Biochemist: The target is staphostatin B from Staphylococcus aureus: MYQLQFINLVYDTTKLTHLEQTNINLFIGNWSNHQLQKSICIRHGDDTSHNQYHILFIDTAHQRIKFSSIDNEEIIYILDYDDTQHILMQTSSKQGIGTSRPIVYERLV

The starting antibody Fv is: VH: EVQLVQSGAEVKKPGESLKISCKGSGYTFTYYWIGWVRQMPGKGLEWMGIIDPSDSKTRYSPSFQGQVTISADKSITTAYLQWSSLKASDTAMYYCARPLDIRGTILGHWGQGTLVTVSS VL: DIVMTQTPLSSPVTLGQPASISCRSSQSDPDEDVEYWVYWLQQRPGQPPRLLIYENKYRISGVPDRFSGSGAGTDFTLKISRVEAEDVGVYYCMQSYNYVLTFGGGTKVEIK

How does it sit?

Structural biologist: All structures and binding effects here are predictions, not measurements. Numbering is sequential along each chain; antibody residues carry VH or VL, and unlabelled residues are the target's. CDR-H3 lies against strand residues L56 and F57, while VL E55 pairs with R64 and K66. CDR-L1 and CDR-L3 hold the loop from K94 to R101, with several side chains gathered around I97.

Biochemist: VL E35 binds the T99 backbone, VL E55 makes those salt bridges, VL Y58 rests against H62 and R64, and VL Y99 contacts E74, K94 and Q95. Are VL E35T, E55Y, Y58E and Y99Q neutral together?

Structural biologist: No, they're predicted to be very detrimental. The mutant can't be placed reliably, so its contacts are unknown. Losing the salt bridges is one plausible cause.

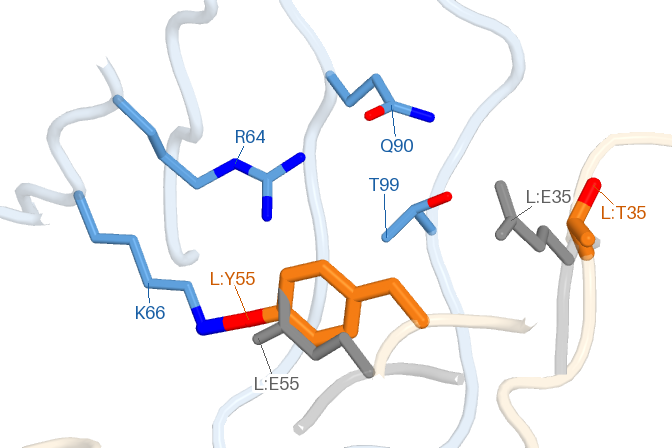
VL E35T and E55Y near R64, K66 and T99, with old side chains gray, new ones orange and target residues blue. Each close-up shows one of several predicted models, with close polar atoms joined by dashes; a bond that most other predictions lack is treated as absent in the text.

Biochemist: VH D101 touches F57 and pairs with K66; VL W37 contacts I78, S92 and I97 through T99. Does VH D101F with VL W37L leave binding unchanged?

Structural biologist: Yes, predicted binding is about the same. The phenylalanine lies against F57 and K66 without the salt bridge. The leucine keeps the backbone hydrogen bond to I97 but loses I78 and S92. Gains and losses may cancel.

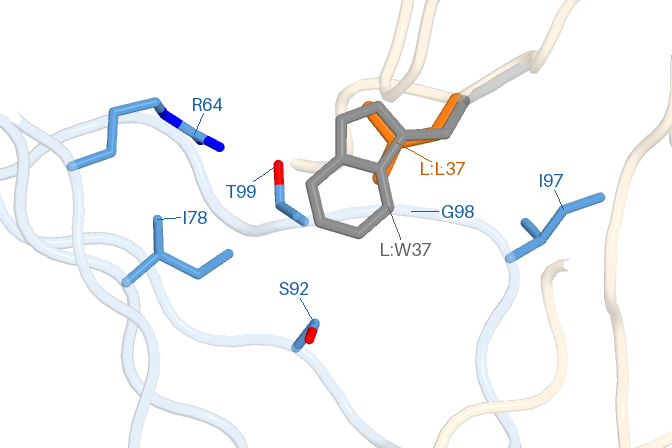
VL W37L with target I78, S92, I97, G98 and T99.

Biochemist: VH L100 and D101 meet F57, VL N98 binds the Q95 backbone, and VL Y99 hydrogen-bonds to E74. Which direction does binding move with VH L100V and D101W plus VL N98Y and Y99E?

Structural biologist: Sharply downward, in the prediction. The tryptophan reaches L56 and the glutamate pairs with K94, but the shorter valine hardly reaches F57, and both of those hydrogen bonds disappear. The losses probably dominate.

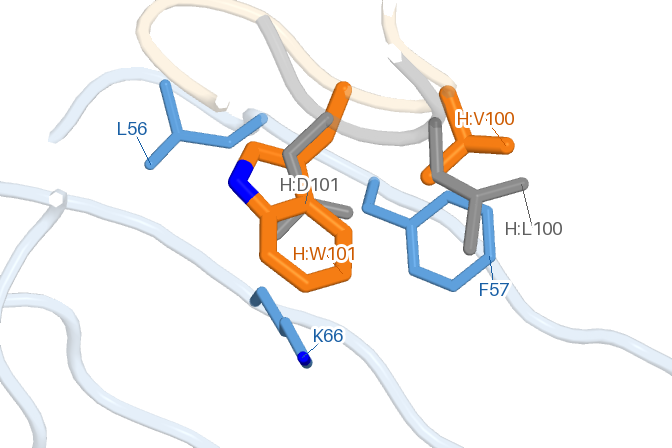
VH D101W and L100V with target L56, F57 and K66.

Biochemist: VL R59 only brushes H62, while VL Y99 has that E74 bond. How do VL R59H and Y99W look?

Structural biologist: Poor; modelled binding deteriorates. The new residues make backbone hydrogen bonds with H62 and Q95, but tryptophan lacks tyrosine's hydroxyl and the E74 bond goes. Thinner packing around I97 may also hurt.

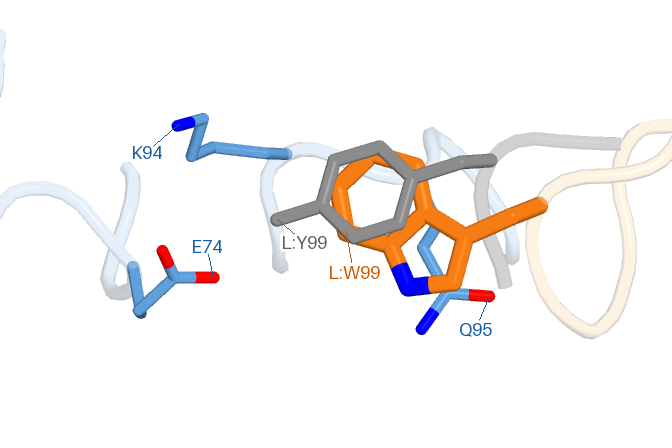
VL Y99W with target E74, K94 and Q95.

Biochemist: VH R103 grazes E73 and K94, and VL Y97 covers G96 and I97. Should VH R103N with VL Y97L go into affinity maturation?

Structural biologist: No; the pair is predicted to undermine binding severely. No dependable arrangement emerges, so contacts can't tell us which change is responsible.

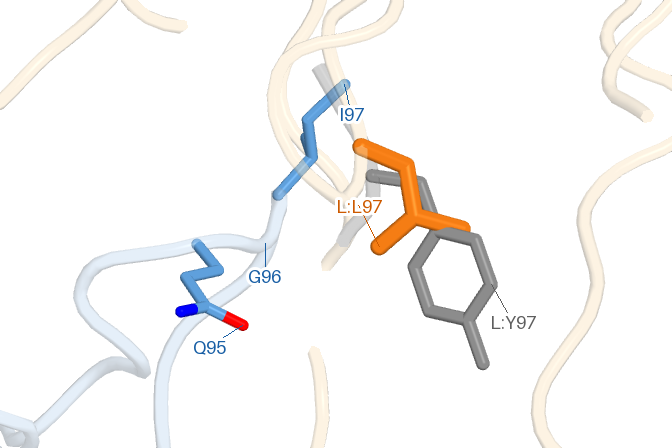
VL Y97L with target Q95, G96 and I97.

Biochemist: VH D101 and VL D33 form salt bridges with K66 and R101, respectively. Is VH D101H with VL D33T neutral?

Structural biologist: No, the computed effect is detrimental. Histidine rests against F57 and K66, while threonine scarcely reaches the target loop. Giving up both charge pairs, along with the VL E32 bond to R101, may cost too much.

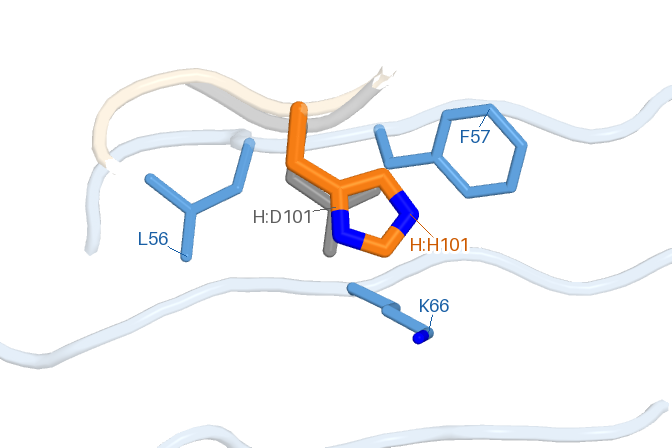
VH D101H with target L56, F57 and K66.

Biochemist: VL W37 and Q95 contact I97, VL Y58 meets H62 and R64, and VL R59 skims H62. Do VL W37Y, Y58E, R59T and Q95T leave binding unchanged?

Structural biologist: No, predicted binding drops steeply, and the docking becomes uncertain. Disturbing the I97 and H62 patches together could explain it.

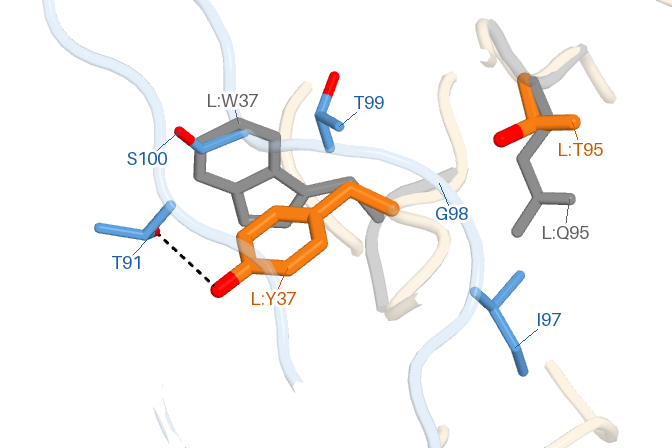
VL W37Y and Q95T near target I97, G98 and T99, with the old binder laid onto the new pose.

Biochemist: VH D101 pairs with K66, and VL E35 lies along T99. Which way does binding move with VH D101L and VL E35R?

Structural biologist: Downward, in the model. Leucine touches F57 and K66 but can't form a salt bridge. Arginine keeps the T99 backbone bond while bringing positive charge close to R101, which probably repels it.

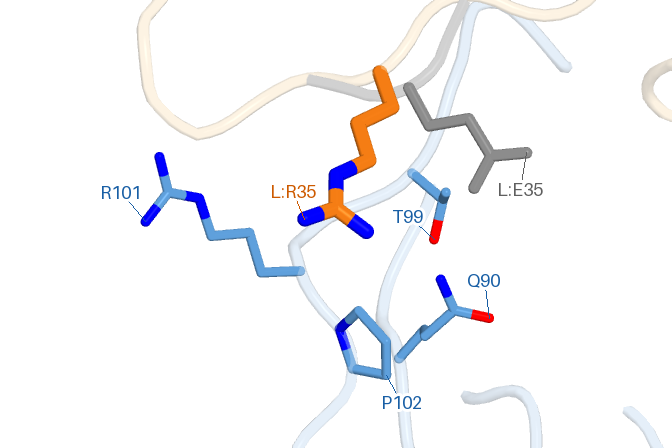
VL E35R with target T99, R101 and P102.

Biochemist: VL V34 touches G98, next to VL E35 on T99. How do VL V34I and E35I look?

Structural biologist: Promising: predicted binding improves, and this becomes the baseline. The G98 and T99 contacts persist, and VL I35 also leans against R101. Branched hydrophobic side chains may suit this extended backbone pairing and arginine's nonpolar stem, though neither change is isolated.

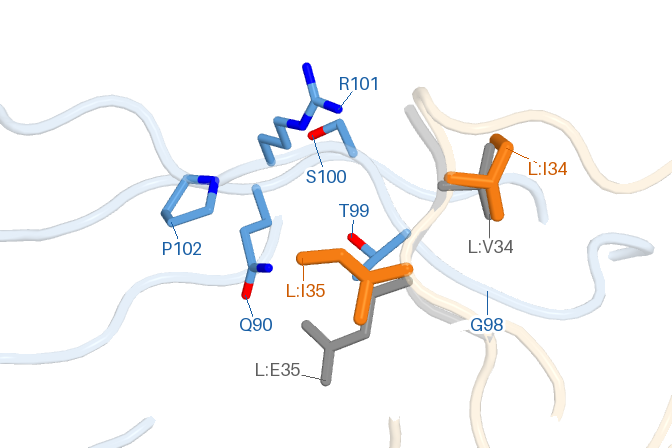
VL E35I and V34I with target G98, T99 and R101.

Biochemist: In that baseline, VH T28 hydrogen-bonds to K15 on a helix, and VL Y97 touches I97. Should VH T28Q and VL Y97S go forward?

Structural biologist: Optional; modelled binding seems unaffected, so the baseline stays. Glutamine loses the K15 bond, while serine still meets I97. Neither that bond nor the aromatic ring appears essential.

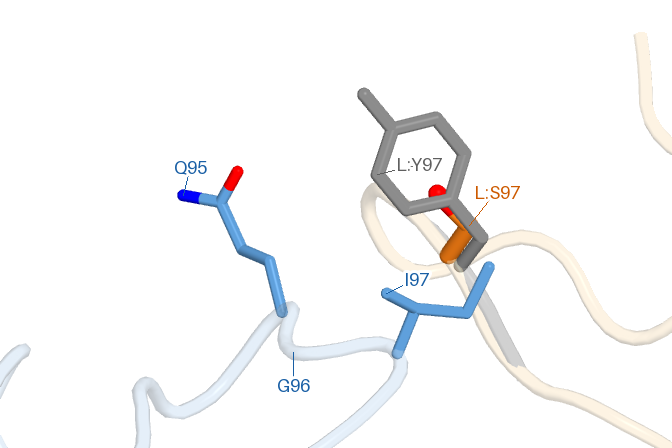
VL Y97S with target Q95, G96 and I97.

Biochemist: VH D101 pairs with K66, VL I35 meets T99 and R101, VL Y97 touches I97, and VL Y99 touches Q95. Is VH D101E with VL I35E, Y97F and Y99K neutral?

Structural biologist: Yes, roughly neutral in the prediction, and it isn't kept. VH E101 preserves the salt bridge, VL E35 gives up R101, and the lysine only grazes K94. Phenylalanine spreads across Q95 to I97, perhaps compensating.

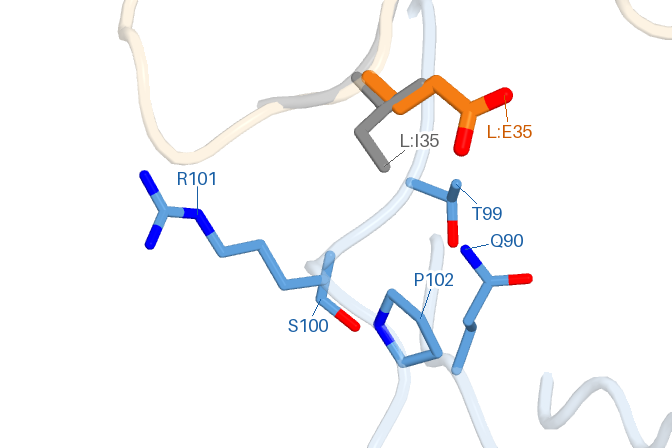
VL I35E with target T99, S100 and R101.

Biochemist: VL Y58 lies against H62 and R64; VL S96 just brushes G96 and I97. Do VL Y58Q and S96N leave binding unchanged?

Structural biologist: No, computed binding goes down, despite new hydrogen bonds to H62 and the Q95 backbone. Glutamine may replace the flat ring poorly, and contacts from VL I2 to I97 and VL E32 to R101 also vanish.

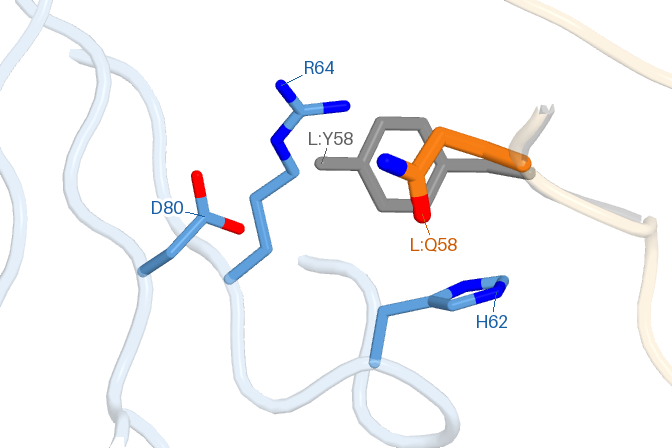
VL Y58Q with target H62, R64 and D80.

Biochemist: VH D101 meets F57 and K66, VH T105 has no steady partner, VL W37 spans I78, S92 and the loop, and VL Y97 touches I97. Where does binding go with VH D101F and T105P plus VL W37L and Y97D?

Structural biologist: Slightly upward in the prediction, making this the baseline. Phenylalanine covers F57 and K66, leucine and aspartate retain I97, and proline skims Q95. VH R103 and VL S96 gain hydrogen bonds with Q95, which may help. The phenylalanine and leucine were neutral together earlier, hinting at the other changes, but the background differs.

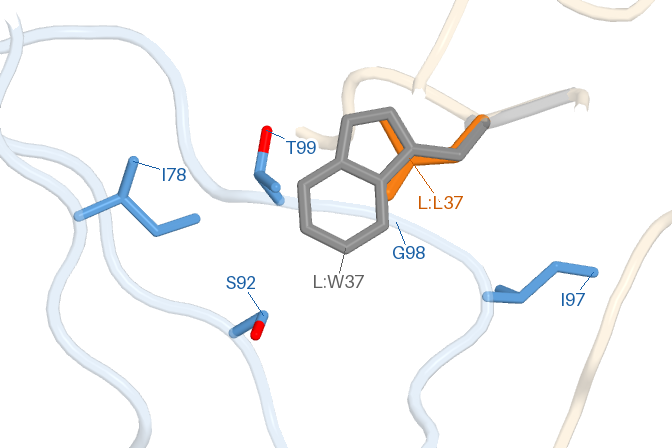
VL W37L with target I78, S92, I97, G98 and T99.

Biochemist: VH R103 now pairs with E73, sits near K94 and has a backbone bond with Q95. VL V38 has no lasting target contact. How do VH R103N and VL V38A look?

Structural biologist: Mildly promising: predicted binding improves slightly, and both join the baseline. Asparagine keeps the K94 and Q95 contacts, and relieving repulsion from K94 may outweigh the lost salt bridge. Alanine also makes no steady contact, so any contribution is probably indirect.

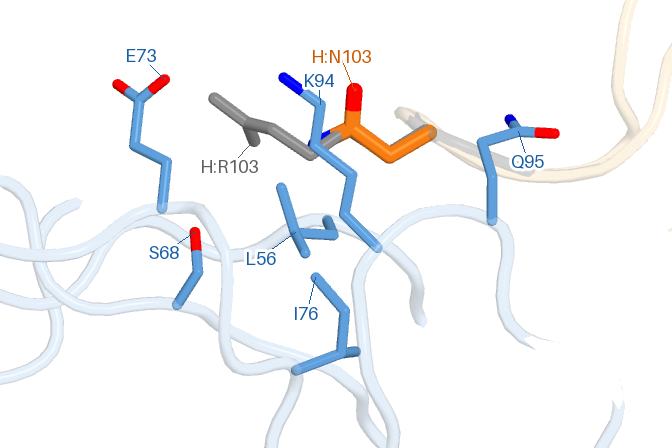
VH R103N with target E73, K94 and Q95.

Biochemist: VL Q27 grazes I97, and VL E32 has a backbone hydrogen bond with R101. Should VL Q27V and E32Q go into maturation?

Structural biologist: Optional; expected binding hardly shifts, and they're left out. Both contacts stay as they were, and the backbone bond presumably doesn't need a negative side chain.

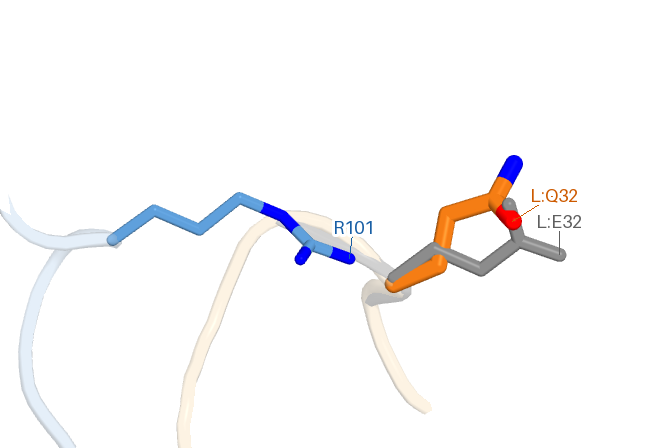
VL E32Q with target R101.

Biochemist: VH F101 covers F57 and K66, and VL E32 still bonds with R101. Is VH F101W with VL E32K neutral?

Structural biologist: Yes, neutral as modelled, so the baseline holds. Tryptophan covers the same residues, and the R101 bond survives the charge reversal. The larger ring seems to add little.

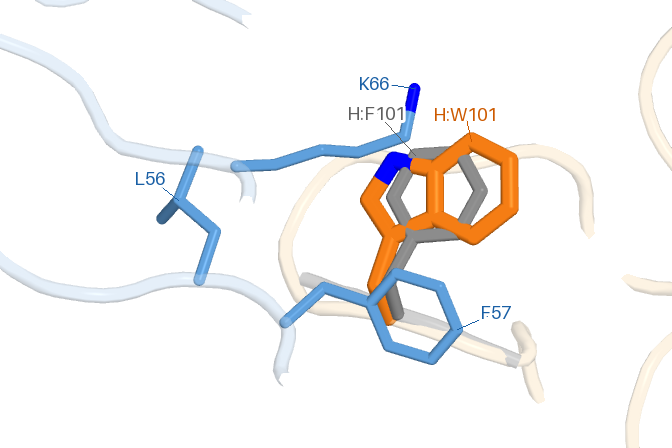
VH F101W with target L56, F57 and K66.

Biochemist: VH N103 meets K94 and Q95, VL E32 meets R101, VL L37 follows I97 through T99, and VL D97 touches I97. Does VH N103K with VL E32W, L37I and D97V leave binding unchanged?

Structural biologist: No, predicted binding falls. Lysine pairs with E73 but restores positive charge beside K94, and isoleucine loses T99. Either could contribute; tryptophan and valine keep the existing contacts.

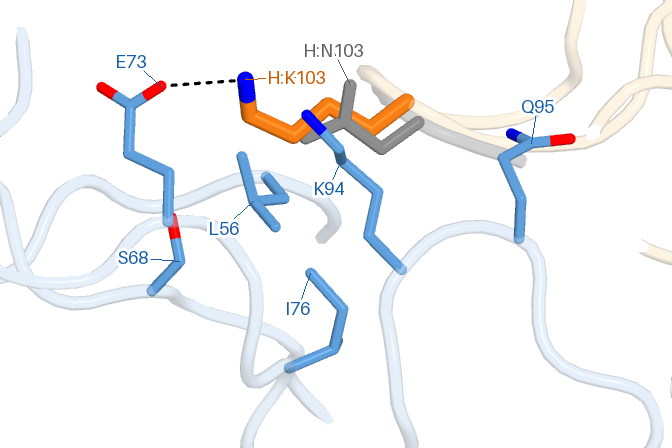
VH N103K with target L56, E73, K94 and Q95.

Biochemist: With VH N103 against K94 and Q95, and VL Q27 just reaching I97, which way do VH N103Q and VL Q27E move binding?

Structural biologist: Nowhere much; the prediction stays flat and neither is kept. Glutamine hydrogen-bonds with K94 and the Q95 backbone, while glutamate has no steady partner. Either neutral amide seems acceptable beside K94.

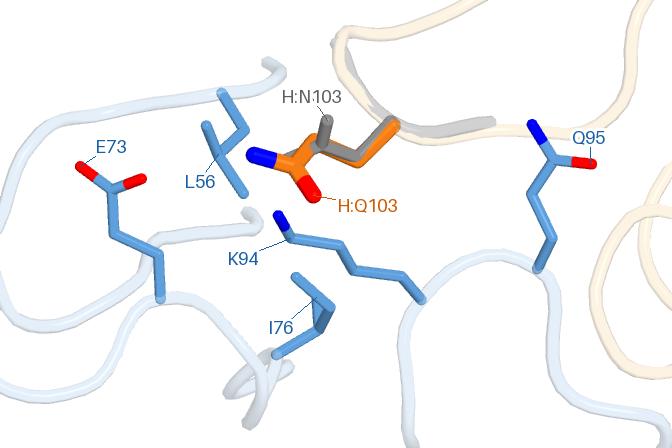
VH N103Q with target E73, K94 and Q95.

Biochemist: VH F101 covers F57 and K66, VH I102 binds the L56 backbone, VH P105 skims Q95, and VL Y58 meets H62 and R64. How do VH F101Q, I102W and P105D look with VL Y58E?

Structural biologist: Very poor; predicted binding deteriorates greatly, with no trustworthy placement. Disrupted packing along the strand could be responsible. Every mutant carrying VL Y58E fares this badly, although it never appears alone.

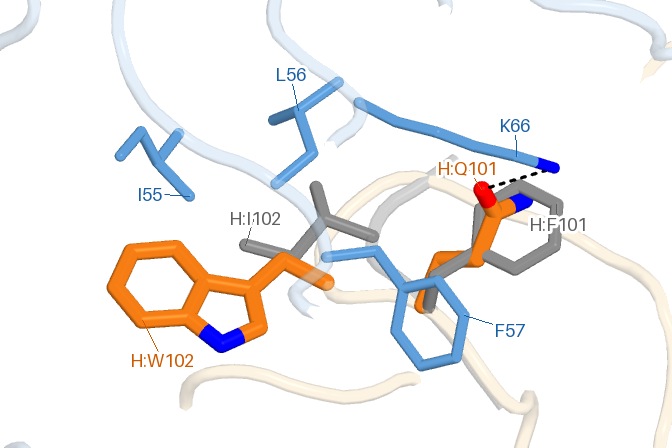
VH F101Q and I102W with target I55, L56, F57 and K66.

Biochemist: Which design comes out best overall?

Structural biologist: The one with VH D101F, R103N and T105P, plus VL V34I, E35I, W37L, V38A and Y97D. It is predicted to bind far better than the start, with a confidently modelled interface: VH: EVQLVQSGAEVKKPGESLKISCKGSGYTFTYYWIGWVRQMPGKGLEWMGIIDPSDSKTRYSPSFQGQVTISADKSITTAYLQWSSLKASDTAMYYCARPLFINGPILGHWGQGTLVTVSS VL: DIVMTQTPLSSPVTLGQPASISCRSSQSDPDEDIIYLAYWLQQRPGQPPRLLIYENKYRISGVPDRFSGSGAGTDFTLKISRVEAEDVGVYYCMQSDNYVLTFGGGTKVEIK

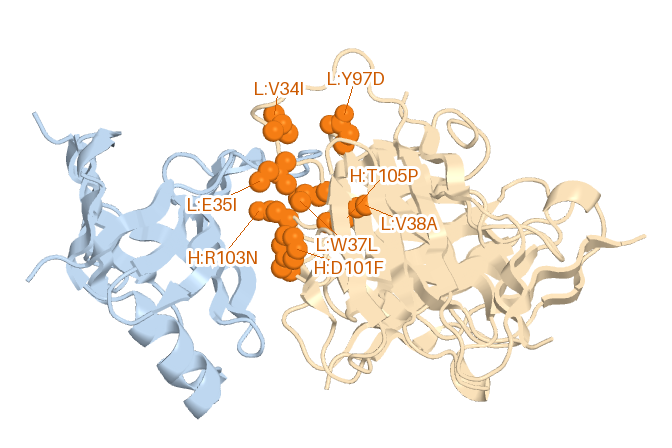
The whole final complex, with the target pale blue, the binder pale orange and side chains that differ from the start as orange spheres.

Biochemist: So what does this target want from a binder?

Structural biologist: The predictions favor backbone pairing supported by nonpolar packing. Along the target loop, VL I35, L37 and N98 bond with T99, I97 and Q95, respectively. VL I34 covers G98, VL I2, Y36 and Q95 surround I97, and VL Y99 lies against Q95. On the strand, VH I102 pairs with L56, while hydrophobic VH L100 and F101 cover F57, although an acid that pairs with K66 also serves at VH 101.

They also favor keeping an acid at VL 55 for R64 and K66, tyrosines at VL 54 and 58 for the patch around D59, H62 and R64, and a neutral amide at VH 103. VL 27 and 32 tolerate variety, and VL 97 needn't be aromatic.

They lean against positive charge at VL 35 or VH 103, replacing the ring at VL 58, and shedding several polar contacts at once. Because the changes come in groups, each of these single-position preferences remains an inference.